Reshaping a nanobody against a probable pectate lyase C

The nanobody covers a stretch of strands and loops on a probable pectate lyase C from Phycisphaerae, where phenylalanines, valines and a methionine lie among acidic side chains.

The target sequence: MCCVASEVWHVPTECKTIQAAIDAASDGDEVLVAKGTYVECIDFSGKTISIRSESGAKYTIIDGQEKGTVVSCVRPSSAIMEGFSIVGGAALVGGGIRIENATPIIRSCMIEFNEAGEGGGAYVSAGTPQFDNCVFSFNVADDGDGIWCVNAKPLITACIFAGDSIGYKTGEMITIRDTNSDFGACCIGETCVQTASVACYEAGGFFRGEDERCLDACPETCDEDVNEDRRVNMTDLLRVIGAFGYCP

The starting nanobody: QVQLVESGGGPVEAGGSLRLSCAASGRTFSIDAMAWFRQAPGKEREFLSVLSWATGYASIADSVKGRFTMSRDPAKITVYLQMNGLKPEDTAVYYCAAITGPIDRKRLLLGEAEDWGQGTQVTVSS

Structure prediction before any mutation:
């Protein structure tokens, strides 16, 4: 048996579009993208490939032009995508990125100006993706401006959520490390606390969005089952919210 | 604090074009995004566009998409609003705003921002 050496597919010099390079690539290959703006929506197509920019996210933009999800990873895959700005997505779920039943690594990307019903920046279902060193900003959704998770366990490391939220359905476990988030209303039942979204998640709360005012942010019914995730450790946030959680 | 100065407004005939400028000064290192709004007489302030300072990507409101574009000159710390195909209903005071804090897109669409310019009048005659 003879293994074929990995190939590097250059965009735009060898393949005019990122998708054309993905389509040409075999598992283990690399797609290398020169700086520029690429007007397309791409699909990893279940390939375990590395998709990387030459010049980083600041200079390498994938613009969906509101035609759908900009980056789709909806088949089993452990692909890596590194160094892109992902913008202009518009979909029912996953404006910028849609991950279903897959384990991609999204690294050093800026996910901005995407919109959806769920997961403006990213929608994650039935997978264990990693978001590493990413920025989520100016995304918008009914649920999860930045990220919305359903039956999934994403790892979020060294990310910045600048005005964007992280959300999930009851029973999800989201691992967050070394991540900065914006400050806003955190609902712990009917009790509202102004705090960072990361601290909100750790407290078992539901983060309503950056700079949401507590008067209008929380439902009148207390339902601790909405957030059955890990228990909050003993922190200053816990002391502030010590009256938390009594349902009538 | 960021100080913003708009220019380029004035009278213009229907179908004409104008380019508005907004120069930023002060604590400009803190700018995450810049935006354009307008306010017609007797109406609420309307969001027009926002530009990411990191990438230069701009999102344009549906009401003016295809006619208005937003751009920047990072060396001059200046954004522009290019307005083509102007109509009498575009008559308004046009405002530039800077986003320097954690303001999400929903709040921006409602007209919230940290720093504002004085506004420049655009008057479109029929």
């Amino acid at each position: 048996m003879c293994c074929v050496a990995s190939e590097v597919w250059h965009v735009p010099t060898e393949c005019k579009t990122i998708q054309a390079a993905i389509d040409a690539a075999s598992d283990g290959d690399e797609v290398l993208v020169a700086k520029g703006t690429y007007v397309e929506c791409i699909d990893f197509s279940g390939k375990t490939i590395s998709i990387r920019s030459e010049s980083g996210a600041k200079y390498t933009i994938i613009d969906g032009q509101e035609k759908g999800t900009v980056v789709s990873c909806v088949r089993p895959s452990s692909a890596i995508m590194e160094g892109f700005s992902i913008v202009g997505g518009a979909a029912l779920v996953g404006g910028g990125i849609r991950i279903e039943n897959a384990t991609p690594i999204i690294r050093s990307c800026m996910i901005e100006f995407n919109e959806a019903g769920e997961g403006g920046g990213a929608y994650v279902s039935a997978g264990t993706p990693q978001f590493d060193n990413c920025v989520f900003s100016f995304n918008v959704a009914d649920d999860g401006d930045g990220i919305w998770c359903v039956n999934a366990k994403p790892l979020i490391t060294a990310c910045i959520f600048a005005g964007d939220s992280i959300g999930y359905k009851t029973g999800e476990m989201i691992t967050i490390r070394d991540t900065n988030s914006d400050f806003g209303a955190c609902c712990i039942g009917e009790t509202c606390v102004q705090t960072a979204s990361v601290a909100c998640y750790e407290a078992g709360g539901f983060f309503r969005g950056e700079d949401e005012r507590c008067l209008d942010a929380c439902p009148e019914t207390c339902d601790e089952d909405v957030n059955e995730d890990r228990r909050v450790n003993m922190t200053d946030l816990l002391r502030v919210i010590g009256a938390f959680g009594y349902c009538p | 604090q960021v100080q913003l100065v708009e220019s380029g407004g004035g009278p213009v005939e229907a179908g004409g074009s104008l380019r508005l400028s907004c120069a930023a000064s002060g604590r400009t290192f803190s700018i995450d995004a810049m935006a354009w709004f307008r306010q017609a007489p007797g109406k609420e302030r309307e969001f027009l566009s926002v530009l990411s300072w990191a990438t230069g990507y701009a999102s344009i409101a549906d009401s003016v998409k295809g006619r208005f574009t937003m751009s920047r000159d990072p060396a001059k710390i200046t954004v522009y609003l290019q307005m083509n195909g102007l109509k009498p209903e575009d008559t308004a005071v046009y405002y530039c705003a800077a986003i320097t804090g954690p303001i999400d897109r929903k709040r921006l669409l409602l007209g919230e921002a940290e720093d504002w310019g004085q506004g420049t009048q655009v008057t479109v005659s029929s």

All structures and binding changes here come from computation, not experiment. Numbering is sequential along each chain, without an antibody scheme. Each step mutates the working design, the best nanobody so far.

We begin with Y57→D, at a CDR2 tyrosine resting against target V87 and F113. Set against the working design, the variant is predicted to bind far more weakly and is dropped. It cannot be placed reliably, probably because a short, charged side chain is a poor substitute for a ring covering hydrophobic surface.

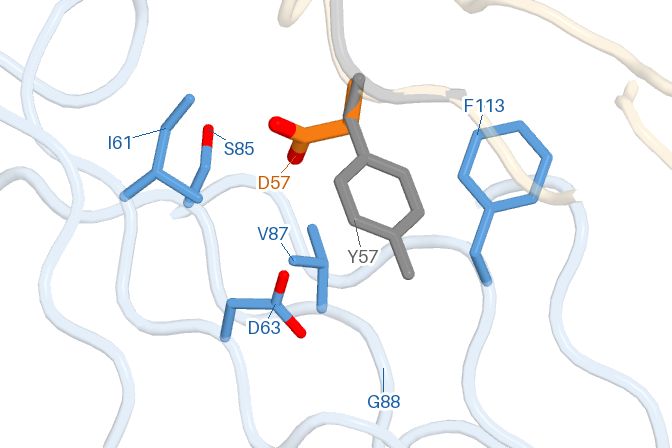
Y57→D on the earlier pose, with the old side chain gray, the new one orange and target residues, including V87 and F113, blue. In every panel, a dashed line is a polar contact in that particular model; the text follows the consensus of the predictions, so the two can differ.

Next comes G101→I/K106→R in CDR3. The glycine grazes target E210, while the lysine lies on target V140, hydrogen-bonds to the A141 backbone and pairs with D145. With these mutations, predicted affinity rises, and both are kept. The arginine preserves the lysine's contacts, the isoleucine has no steady partner, and binder L108 now meets target F138. Two close approaches between acids also disappear, which may help, though neither mutation can be credited alone.

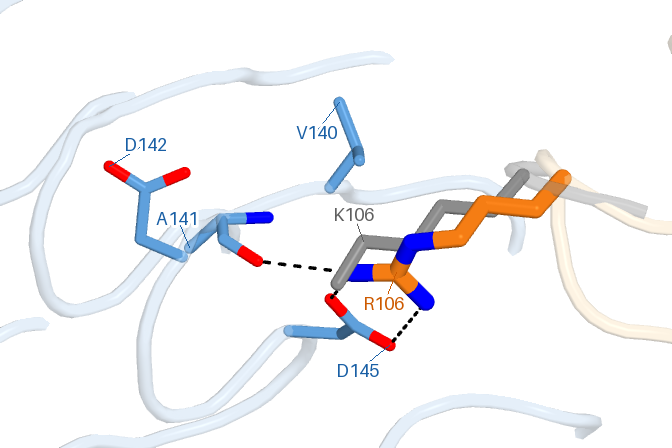
K106→R beside target V140, A141 and D145.

A54→E/R107→E changes a CDR2 alanine touching target M110 and a CDR3 arginine brushing target E210. Afterward the binder is expected to bind about as before, so neither is kept. Binder E54 adds target K58, a favorable charge match perhaps offset by the return of those two acid pairs.

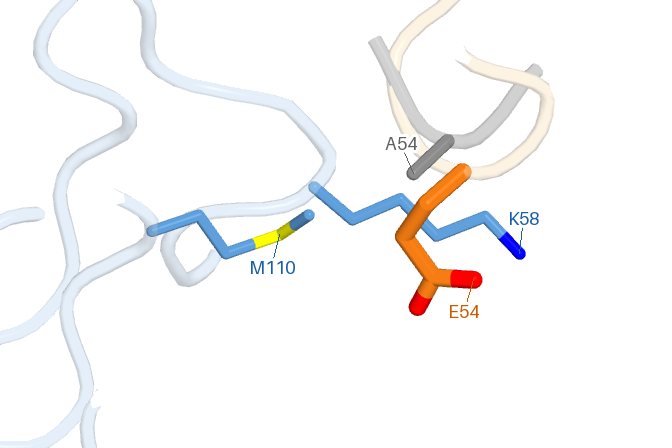
A54→E beside target K58 and M110.

S59→D/R105→E alters two residues touching target F113. The CDR3 arginine also bridges to target E115 and holds F138 through packing and a backbone hydrogen bond. The variant is modelled as binding far more weakly than the working design and is discarded. No dependable pose emerges. Reversing the charge beside target E115 is a plausible cause, although the CDR2 aspartate may contribute.

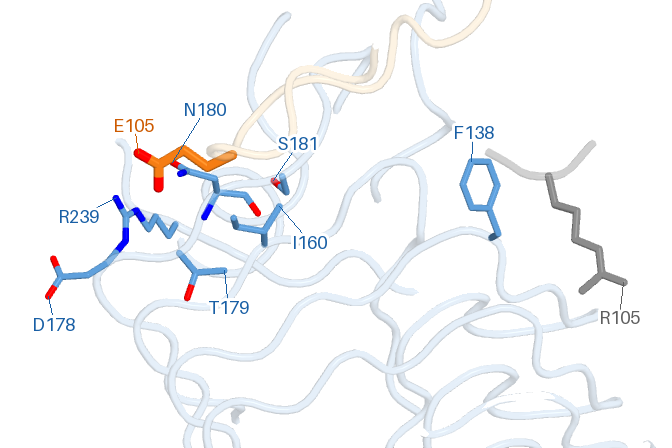
R105→E on the earlier pose, with target F138, I160 and D178.

In S52→T/Y57→I/S59→T/I103→F, the first serine hydrogen-bonds to target E112, the tyrosine covers target D63, V87 and F113, and the second serine also meets F113. The CDR3 isoleucine skims target F138, A162, G163 and E210. With all four, predicted affinity falls sharply, and the working design stands. The placement becomes uncertain, and I suspect the loss of the tyrosine ring again.

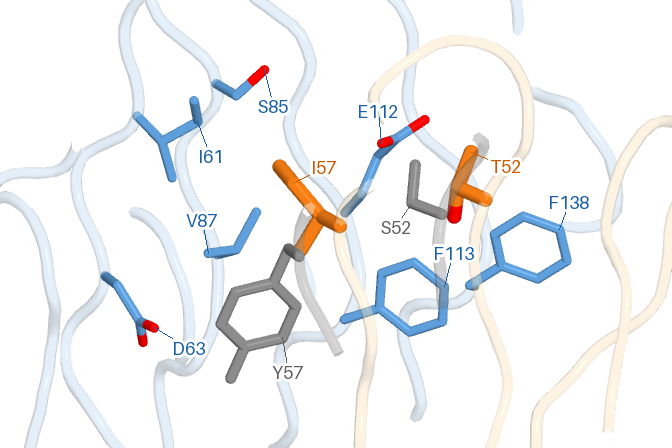
Y57→I and S52→T near target V87, E112 and F113.

I103→L changes that lightly engaged isoleucine alone. After this swap, the binder is expected to hold much as before, and isoleucine stays. Leucine still skims target F138, A162 and G163, suggesting a fit too loose for branching to matter.

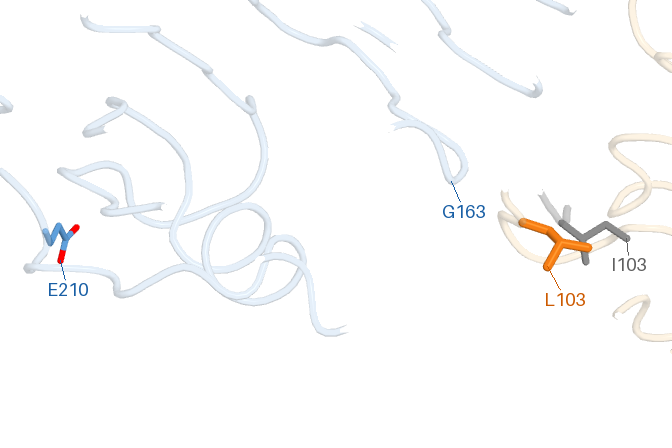
I103→L near target G163 and E210.

V50→I/R107→S takes a CDR2 valine on target F113 and the arginine near target E210. Variant and working design are predicted to bind about equally, so nothing carries forward. The isoleucine also reaches target F138 and the serine has no lasting contact, apparently with little net effect.

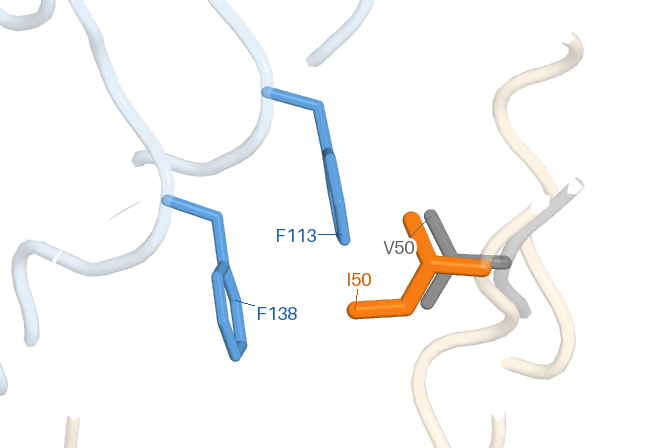
V50→I beside target F113 and F138.

S52→T/D104→E/R106→K/L108→G changes the serine bonded to target E112, an aspartate grazing target G163, the arginine on target V140, A141 and D145, and the leucine on target F138. With this set, computed affinity drops steeply, and it is rejected. There is no trustworthy pose to inspect, but removing the leucine side chain while disturbing two polar contacts could be costly.

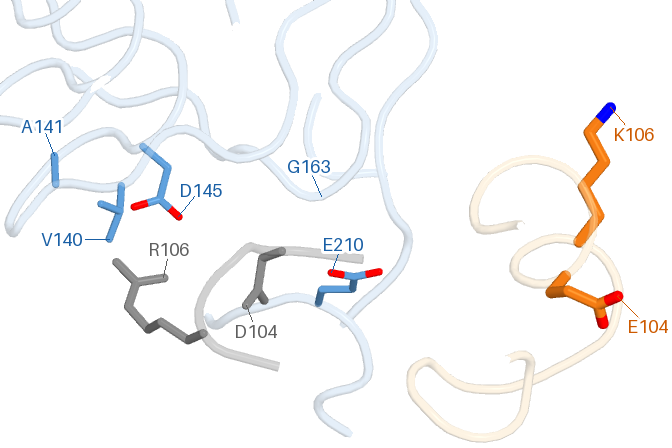
R106→K and D104→E on the earlier pose, near target V140, D145 and G163.

R105→D singles out the arginine that engages target F113, E115 and F138. After it, the binder is expected to bind far more loosely, so arginine remains. In a different pose, the aspartate touches target F138 and A162 and bonds to the G163 backbone, but sits near target D164 and D182. This acidic neighborhood seems to call for a positive charge.

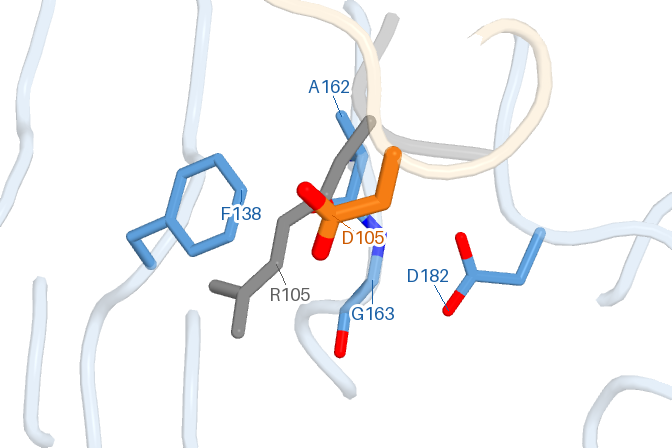
R105→D in the new pose, with the old binder overlaid, near target F138, G163 and D182.

S52→R/A54→E replaces the serine bonded to target E112 and the alanine on target M110. Compared with the working design, the variant is predicted to bind tighter, and it takes over. Binder R52 forms a salt bridge with target E112 and leans on F113, while binder E54 stays on target M110 and binder T55 gains target K58. The arginine looks the likelier contributor, but it is not tested alone.

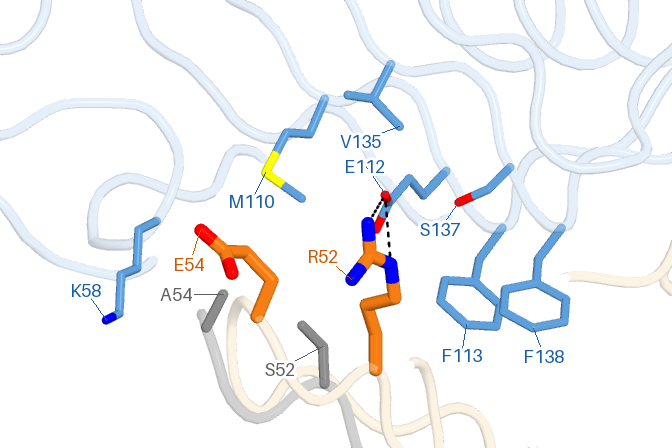
S52→R and A54→E among target K58, M110, E112 and F113.

A33→P/R106→K involves a CDR1 alanine on target F138 and the arginine on target V140, A141 and D145. With this pair, predicted affinity falls a long way, and both are dropped. The pose shifts, the proline still meets target F138, and the lysine keeps only the salt bridge. Lysine made all three contacts in the starting design, so the proline's backbone constraint may share the blame.

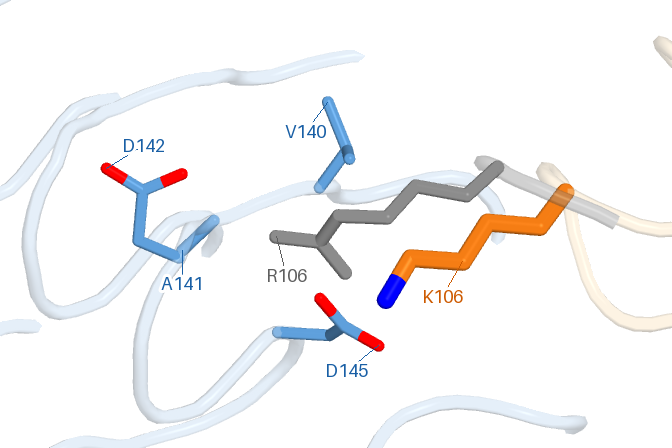
R106→K near target V140, A141 and D145.

V50→M/P102→Y enlarges the valine on target F113 and a CDR3 proline on target A162. Afterward the binder is expected to hold much more loosely, and the working design stands. The pose is different, with methionine on target F113 and F138 and tyrosine lacking a steady partner. The added bulk may not fit the earlier arrangement.

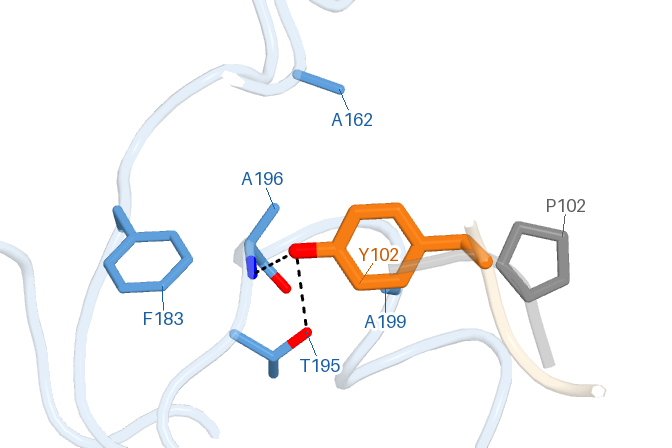
P102→Y in the new pose, with the old binder overlaid, near target A162 and F183.

D32→Y changes a CDR1 aspartate that only just reaches target F138. The variant is computed to bind tighter than the working design and replaces it. The tyrosine lies against target S137 and F138 and hydrogen-bonds to S137. A ring bearing a hydroxyl probably suits this partly aromatic, partly polar spot.

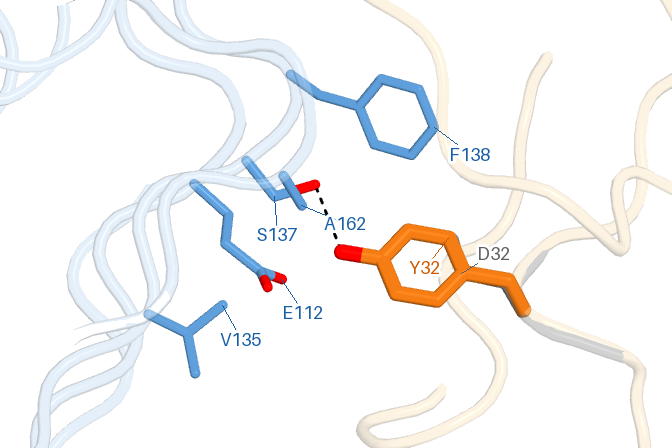
D32→Y in the new pose, with the old binder overlaid, beside target S137 and F138.

R52→L/R107→K replaces the arginine on target E112 and F113, and another with no steady contact. With these mutations, modelled affinity falls sharply, and neither is kept. Leucine touches both residues and target F138 but cannot form the salt bridge, and binder A33 and T55 each lose a contact. Hydrophobic packing apparently cannot make up for the charge pair.

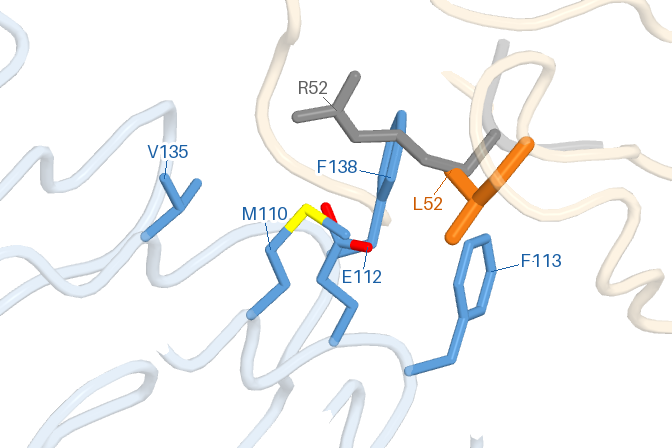
R52→L beside target E112, F113 and F138.

I99→V trims a CDR3 residue with no lasting hold on the target. After it, the binder is expected to bind about as before, and the working design is unchanged. Valine finds no partner either. Binder R106 loses its hydrogen bond to target A141, seemingly at little cost.

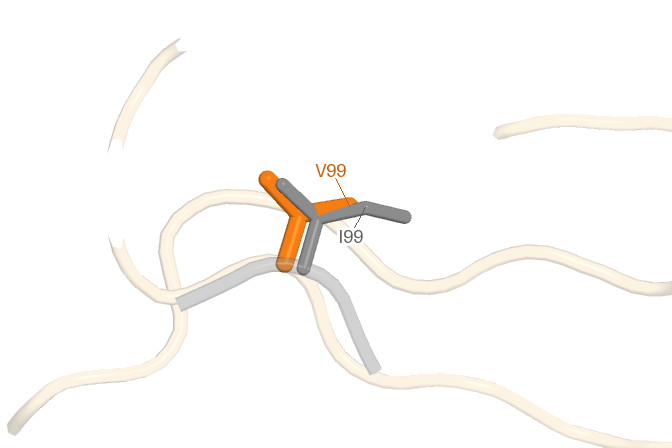
I99→V, with no target residue close enough to draw.

I99→V/P102→G/R107→E/L110→R changes four CDR3 residues, of which only the proline, on target A162, has a steady contact. Against the working design, this variant is predicted to bind tighter, and all four are adopted. The new residues touch the target lightly at most, but the pose shifts, bringing binder Y32 and I101 onto target A162 and binder T100 onto target Q194. Glycine may let the loop resettle, though its effect is not isolated.

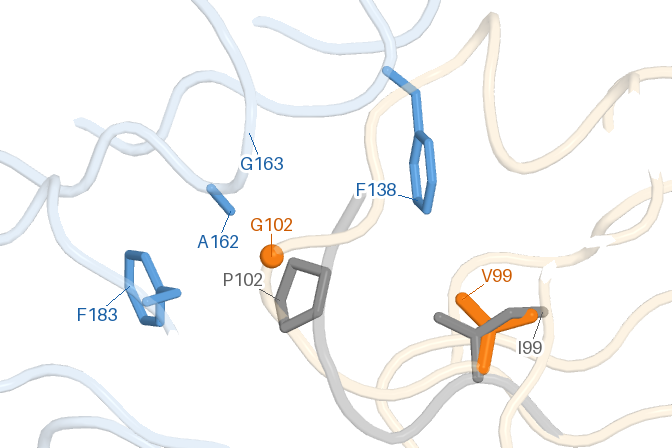
P102→G and I99→V in the new pose, with the old binder overlaid, near target F138, A162 and F183.

E54→Y/A113→W replaces the glutamate on target K58 and M110 and a CDR3 alanine grazing target R213. With these aromatics, predicted affinity falls, and they are dropped. The tyrosine adds target E202, while the tryptophan makes no stable contact. The pose shifts, making new CDR1 contacts but giving up those just gained with target A162 and Q194, probably a poor exchange.

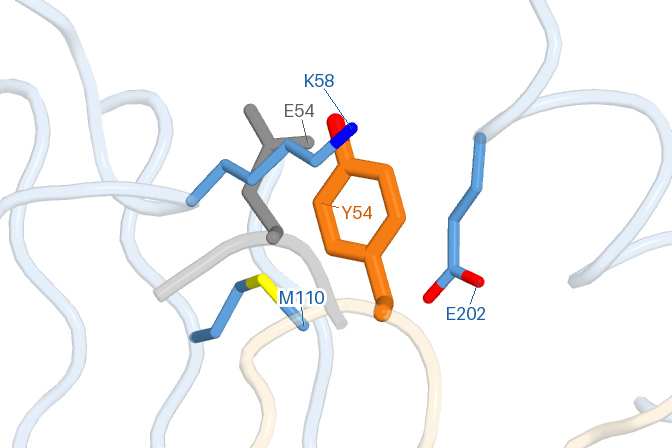
E54→Y beside target K58, M110 and E202.

The best design overall carries D32→Y/S52→R/A54→E/I99→V/G101→I/P102→G/K106→R/R107→E/L110→R. It is predicted to bind far better than the start, with a confidently modelled interface.

Its sequence: QVQLVESGGGPVEAGGSLRLSCAASGRTFSIYAMAWFRQAPGKEREFLSVLRWETGYASIADSVKGRFTMSRDPAKITVYLQMNGLKPEDTAVYYCAAVTIGIDRRELLRGEAEDWGQGTQVTVSS

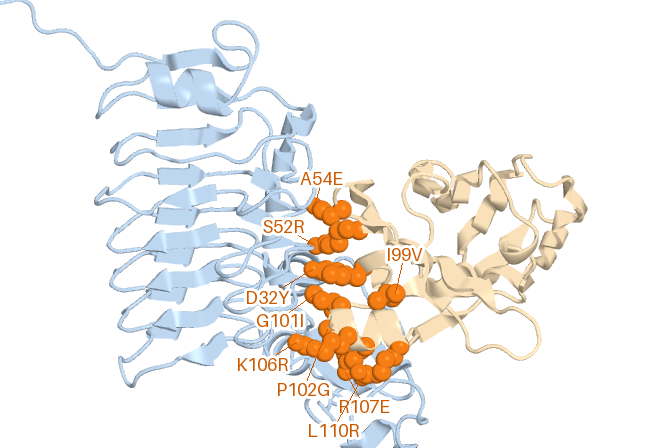
The final complex, target pale blue and binder pale orange, with side chains that differ from the start as orange spheres.

The predictions favor a binder that covers target F113 and F138 and sets positive charges against the surrounding acids. Binder V50, Y57 and S59 cover the first ring, and Y32, A33 and L108 the second, with tyrosine preferred over aspartate at both 32 and 57. Arginines at binder positions 52, 105 and 106 supply packing as well as salt bridges to target E112, E115 and D145, respectively. Farther out, hydrophobic binder I101 meets target A162, F183 and I241, while binder E112 and E114 pair with target R213.

The predictions argue most clearly against acids at binder positions 57 and 105. From combined mutations, and so less certainly, they also disfavor losing the binder's charge at 52, placing proline at 33, and adding much bulk at 50 and 102 or at 54 and 113.